User: The target is an ACT domain-containing protein, with this sequence: MTPKIAGLLTATGHQITVRTSSGGMRVAAIWQVLMPVARDIECVRIVTNSERGFEDMTISFSETIPGSLNAVLRQFEKMTWVATAQLC
The starting design is a 63-residue minibinder: MVRLTIYSEPEEYRVTLPRSFLPAFKRSYRERYGEVFDNEDGTFYVVREDGRVVELVEIEPLD
Where do they meet?

Expert: The site on the target includes helical residues V27, A28, A29, W31, Q32, M35 and A38 to D40, strand residues E42 to I46 and E55, and loop residues G23, M25 and I41. The binder faces it mainly with its second strand and first helix. Every structure and outcome here is a computed prediction, not a laboratory measurement.

User: Does Y29L in the binder cost us any binding?

Expert: Yes, a great deal of predicted binding is lost. Y29, on the binder's helix, rests against target V27, and with leucine the complex cannot be placed reliably. Leucine is hydrophobic too, so the ring's reach or shape may be what counts.

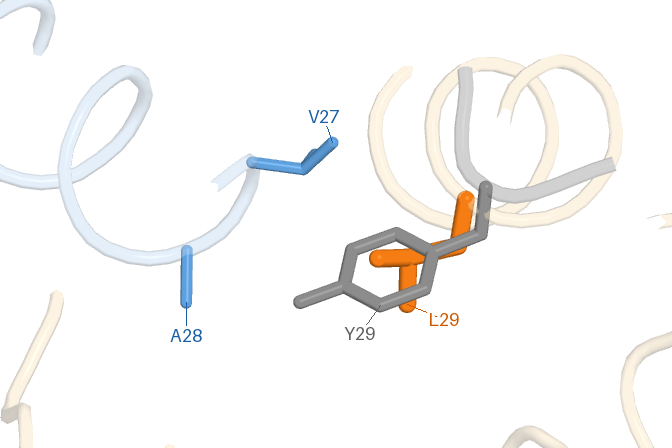
Y29L near target V27 and A28, with the old side chain gray, the new one orange and target residues blue. In every panel, a dashed line is a polar contact in that particular model; a bond that most other predictions lack is treated as absent in the text.

User: Can the S28A variant out-bind the starting design?

Expert: No, it is predicted to fall far short. The binder's helical S28 hydrogen-bonds to target W31. Alanine lacks the hydroxyl and yields no dependable pose, suggesting that this small polar contact helps locate the helix.

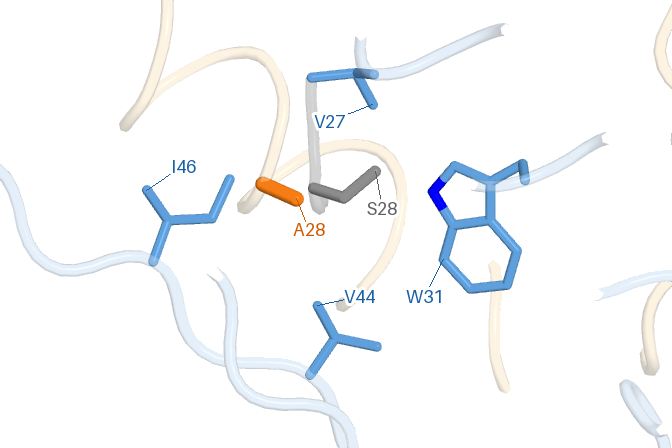
S28A with target V27, W31, V44 and I46.

User: Following E55Q in the binder, how does binding compare?

Expert: It is predicted to be much worse. Binder E55, on the fifth strand, only grazes target A28, and the glutamine variant has no clear docking position. So faint a contact does not explain the loss.

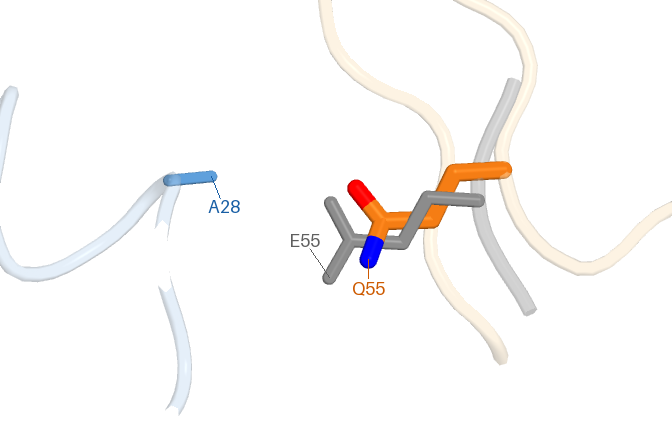
E55Q beside target A28.

User: Evaluate Y29S: better binder, worse binder, or equivalent?

Expert: A far worse binder, as modelled. Serine offers a hydroxyl but no ring to cover target V27, and the pose becomes uncertain. With leucine also failing, tyrosine's large flat side chain seems the important feature.

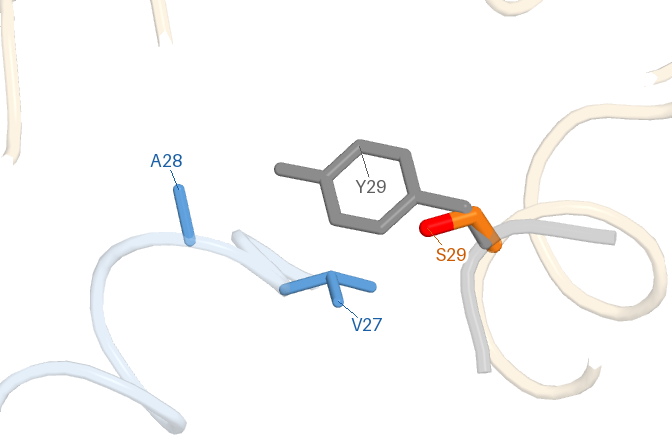
Y29S with target V27 and A28.

User: Is E11K+F21Y+R27H+Y33F predicted to bind more strongly?

Expert: No, it appears to bind more weakly, with no trustworthy pose. Originally, binder strand residue E11 forms a salt bridge with target R26. On the binder's helix, F21 contacts target W31 and I41, R27 lies near the like-charged target R45, and Y33 brushes target M25 and V27. No one change can be singled out.

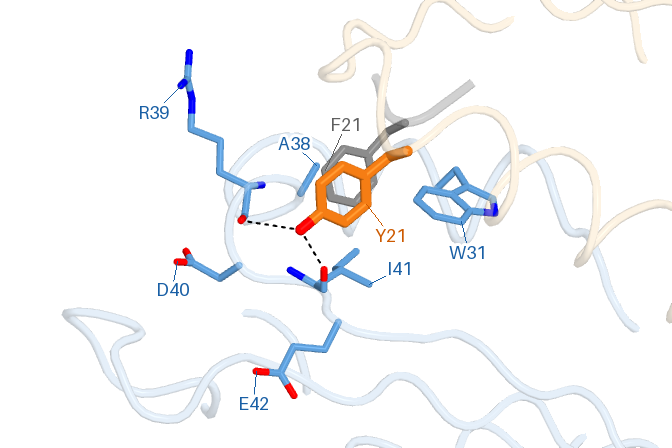
F21Y, one of the combined changes, with target W31 and A38 to E42.

User: Does Y13N cost us anything?

Expert: Yes, predicted binding drops sharply. Y13, on the binder's second strand, lies over target A28 and A29. Those small alanines plausibly leave room for a ring that the short, polar asparagine cannot replace, and no firm pose emerges.

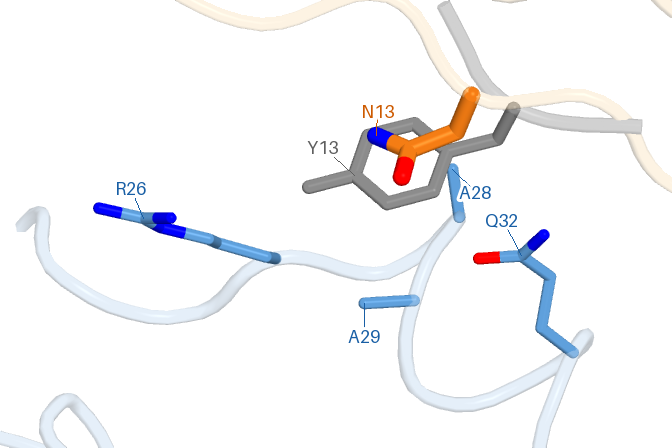
Y13N with target R26, A28, A29 and Q32.

User: Can R14M out-bind the working design, our best so far?

Expert: No, the prediction is a tie, so the starting design stays. On the binder's second strand, R14 only skims target Q32 and M35. M14 makes a backbone hydrogen bond to target Q32, which needs no particular side chain and brings no evident gain.

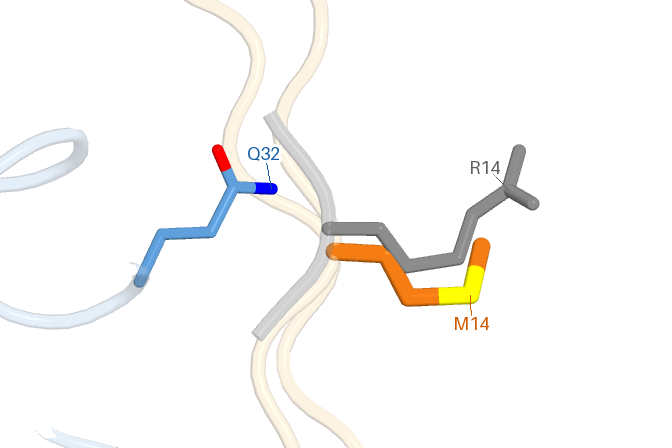
R14M beside target Q32.

User: Following Y13W, how does the binder compare?

Expert: It is expected to bind worse, though the drop is smaller than with asparagine. Its pose is also uncertain. An aromatic ring may partly suit target A28 and A29, but tryptophan is perhaps too bulky for the space tyrosine fills.

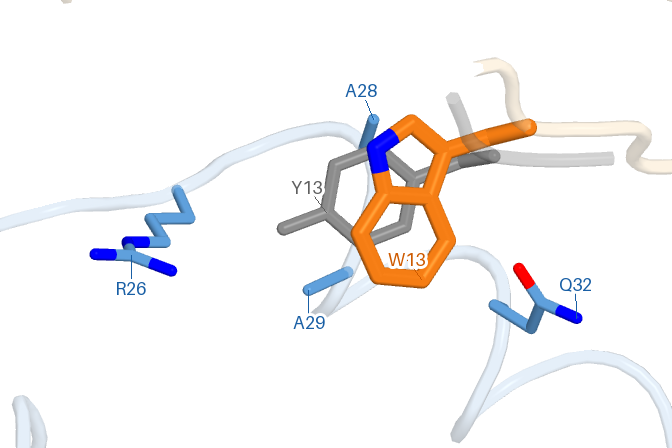
Y13W with target R26, A28, A29 and Q32.

User: Evaluate E11R: better, worse, or equivalent?

Expert: Equivalent in the prediction, and it is not kept. The salt bridge from binder E11 to target R26 gives way to two positive charges close together. That should be unfavorable, so this pairing apparently contributes little.

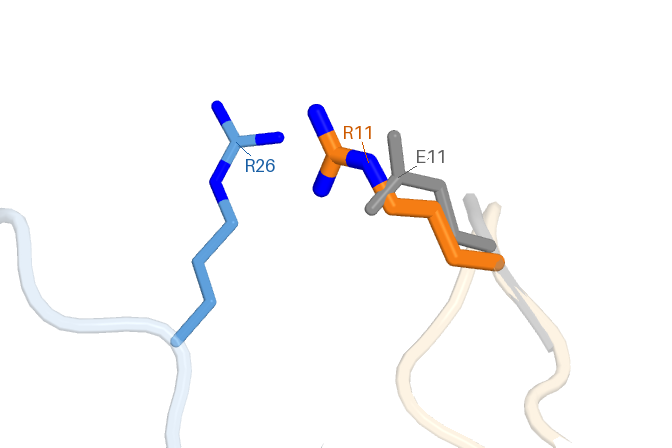
E11R beside target R26.

User: Is the I6L variant predicted to bind more strongly?

Expert: No, it appears weaker. I6, on the binder's first strand, sits against target A28, while the leucine variant finds no settled pose. The two are the same size, so isoleucine's branching near the backbone, which suits strands, may matter.

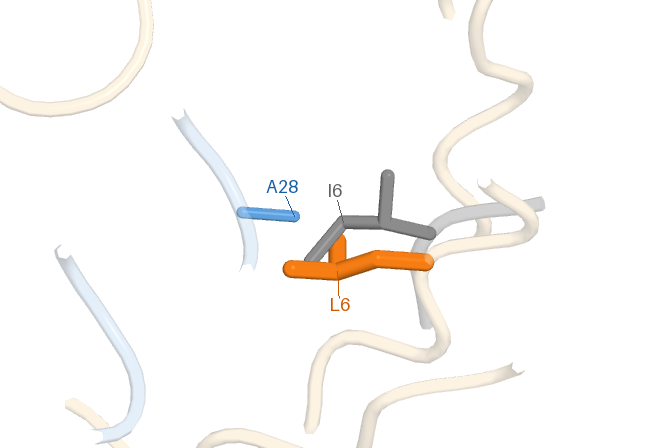
I6L beside target A28.

User: Does F21V cost us any binding?

Expert: No, it gains a great deal of predicted binding and becomes the working design. Valine on the binder's helix keeps phenylalanine's contacts with target W31 and I41. Binder L17 now reaches target M35, binder P18 meets target A38, and binder Y33 meets target V27, although binder V15 loses target W31. The smaller side chain probably lets the surfaces settle together.

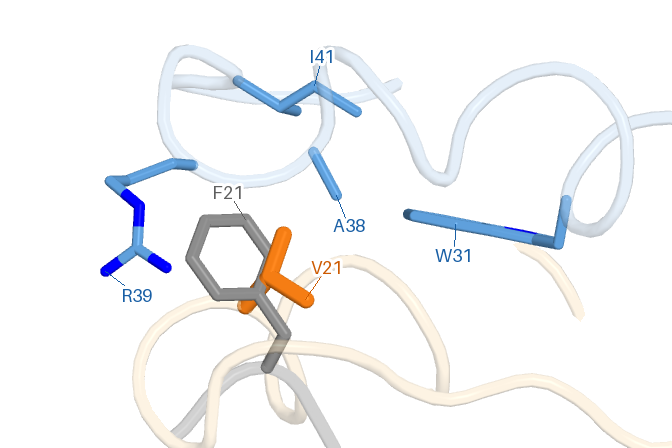
F21V with target W31, A38, R39 and I41.

User: Can E31D out-bind this working design?

Expert: No, they tie in the model, and glutamate stays. The binder's helical E31 touches target I46, hydrogen-bonds to its backbone and forms a salt bridge with target R45. The shorter aspartate keeps both I46 interactions but loses the bridge, while binder R32 slips off target M25. That bridge looks dispensable.

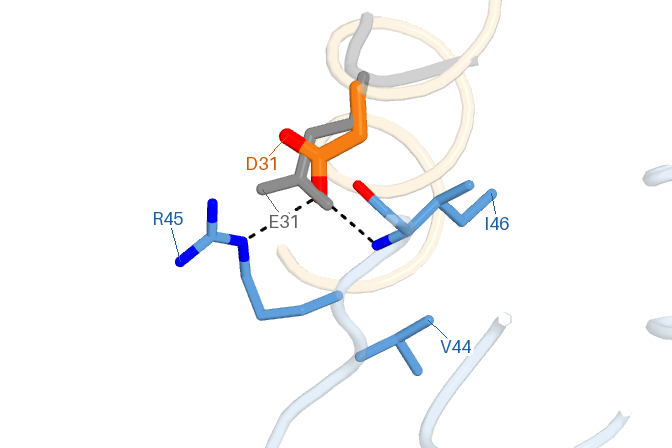
E31D with target V44, R45 and I46.

User: Following R32K, how does the binder compare?

Expert: It is predicted to bind better, and the change is carried forward. Like arginine, lysine on the binder's helix lies against target V27 and E55 and forms a salt bridge with that glutamate. It gives up target M25, and binder Y33 leaves target V27. Lost contacts do not explain a gain, though the slimmer side chain may fit more easily.

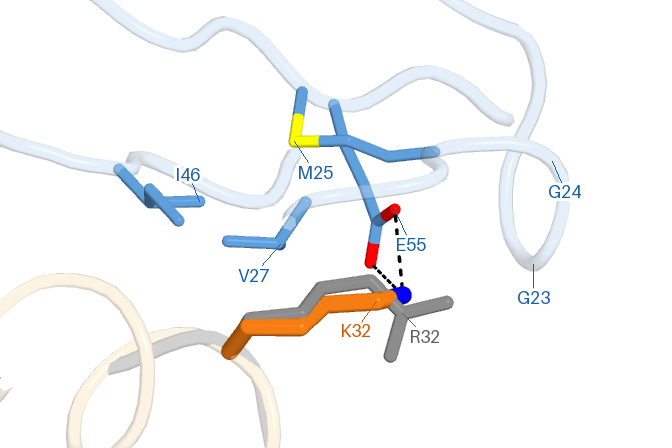
R32K with target G23, G24, M25, V27, I46 and E55.

User: Evaluate E12V+T16V+S20R+A24I: better, worse, or equivalent?

Expert: A better binder by prediction, and all four changes join the working design. On the binder's strand, position 12 still makes no lasting contact and position 16 still only grazes target M35.

On its helix, S20 has no stable partner, whereas R20 hydrogen-bonds to the backbone of target R39 and I41. Binder A24 just reaches target W31 and V44, whereas I24 nestles against both, plus target I41, E42 and C43. Binder V15 regains target W31, and binder V21 loses target I41. Filling that largely hydrophobic patch is a plausible benefit, but the changes are not separated here.

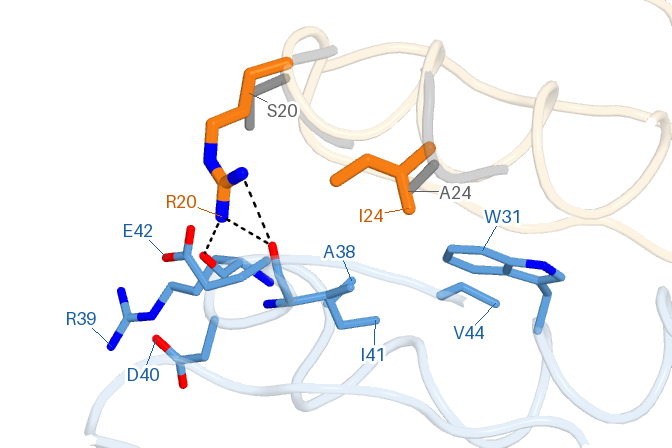
A24I and S20R with target W31, A38 to E42 and V44.

User: Is S28L predicted to bind more strongly?

Expert: No, it appears far weaker. Leucine touches target W31, V44, I46 and M57, and binder K32 gains target I46, but serine's hydrogen bond to target W31 is gone. Binder I24 also loses target W31 and E42, and binder E31 stops packing against target R45. Alanine and leucine both lack the hydroxyl, and extra hydrophobic contact does not seem to replace it.

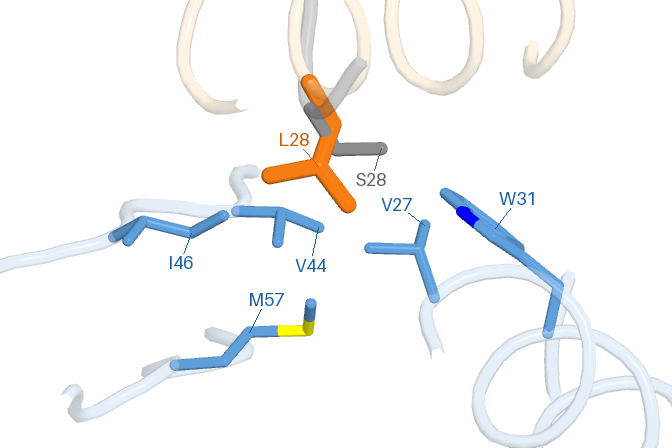
S28L with target V27, W31, V44, I46 and M57.

User: Does N39D cost us anything?

Expert: No, it gains predicted binding and enters the working design. Position 39, on the binder's third strand, has no persistent target contact as either residue, so the contacts offer no explanation. An effect on the binder's fold or overall charge is possible.

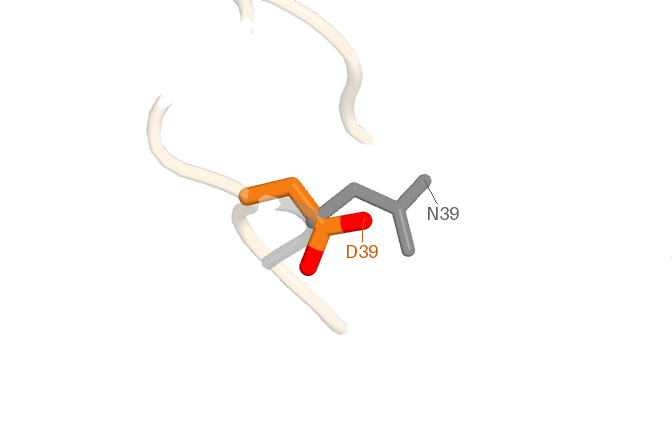
N39D, with no target residue close enough to be drawn.

User: Can I24F out-bind the working design?

Expert: No, it is computed to tie, and isoleucine stays. Phenylalanine on the binder's helix keeps target W31, E42, C43 and V44 but loses target I41, and binder E31 no longer packs against target I46. This patch seems to accept either large hydrophobic shape.

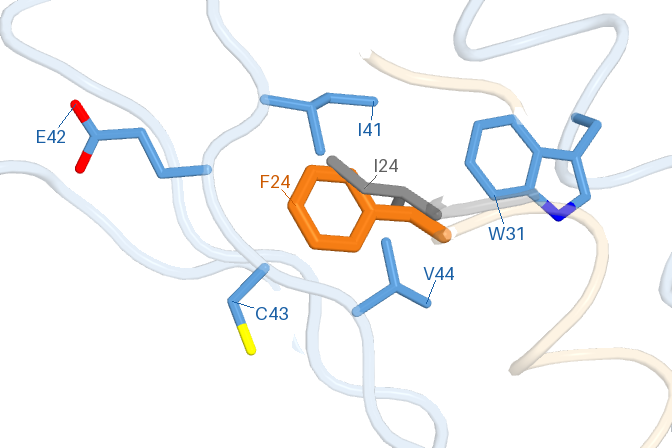
I24F with target W31 and I41 to V44.

User: Following I6P, how does the binder compare?

Expert: Its predicted binding is much worse. Proline loses isoleucine's contact with target A28, and the interface shifts. Binder V15 leaves target W31 and Q32, and binder I24 leaves target I41. A backbone hydrogen bond from binder R14 to target Q32 appears, as do contacts from binder Y29 and Y33 to target A28 and V27 respectively, but they do not compensate. Proline lacks a backbone NH and probably distorts the strand.

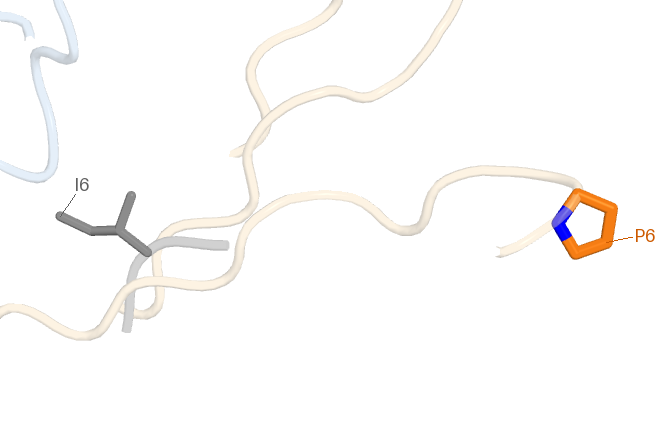
I6P, with the old binder laid onto the new pose and no target residue close enough to be drawn.

User: Evaluate R20Q: better, worse, or equivalent?

Expert: Equivalent, as modelled, so arginine stays. Glutamine drops the hydrogen bonds from binder R20 to the backbone of target R39 and I41 and finds no steady partner. Those bonds therefore seem unlikely to be the main source of the earlier combined gain.

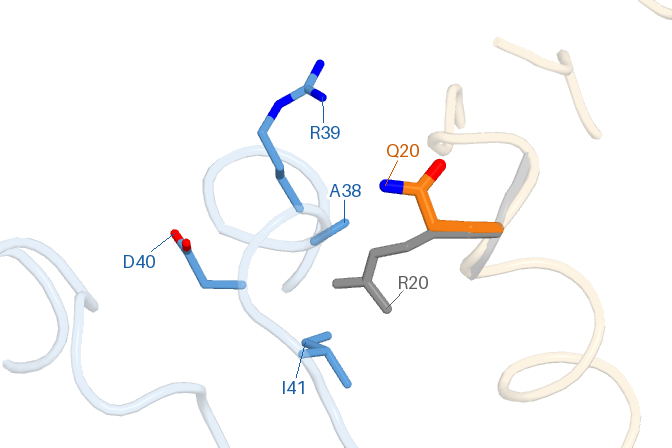
R20Q with target A38, R39, D40 and I41.

User: Which design is best overall?

Expert: The one carrying E12V+T16V+S20R+F21V+A24I+R32K+N39D. It is predicted to bind far better than the start, with a confidently modelled interface.
Its sequence is: MVRLTIYSEPEVYRVVLPRRVLPIFKRSYREKYGEVFDDEDGTFYVVREDGRVVELVEIEPLD

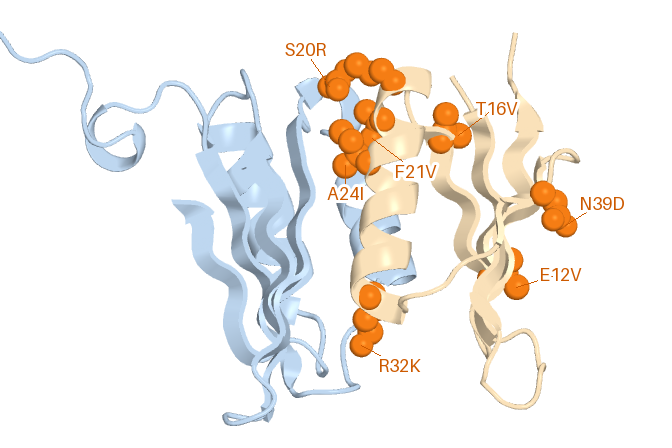
The whole final complex, with the target pale blue, the binder pale orange and side chains that differ from the start as orange spheres.

User: What does this target want from a binder?

Expert: The predictions favor a hydrophobic surround for target W31, supplied by binder V15, L17, V21, I24 and F25, with a hydrogen bond from binder S28. Binder position 21 does better with valine than phenylalanine, while 24 accommodates isoleucine or phenylalanine. Along the target's helix, they favor binder Y29 over target V27, binder Y13 over target A28 and A29, and binder I6 against target A28.

Lysine is preferred to arginine at binder 32, opposite target E55. The binder's own D39 and E55 are also favored, for reasons the contacts leave open. Binder positions 11, 14, 20 and 31 tolerate the replacements tried.

The predictions argue against removing the hydroxyl at binder 28, shrinking either tyrosine at 13 or 29, enlarging 13 to tryptophan, or putting leucine or proline at 6.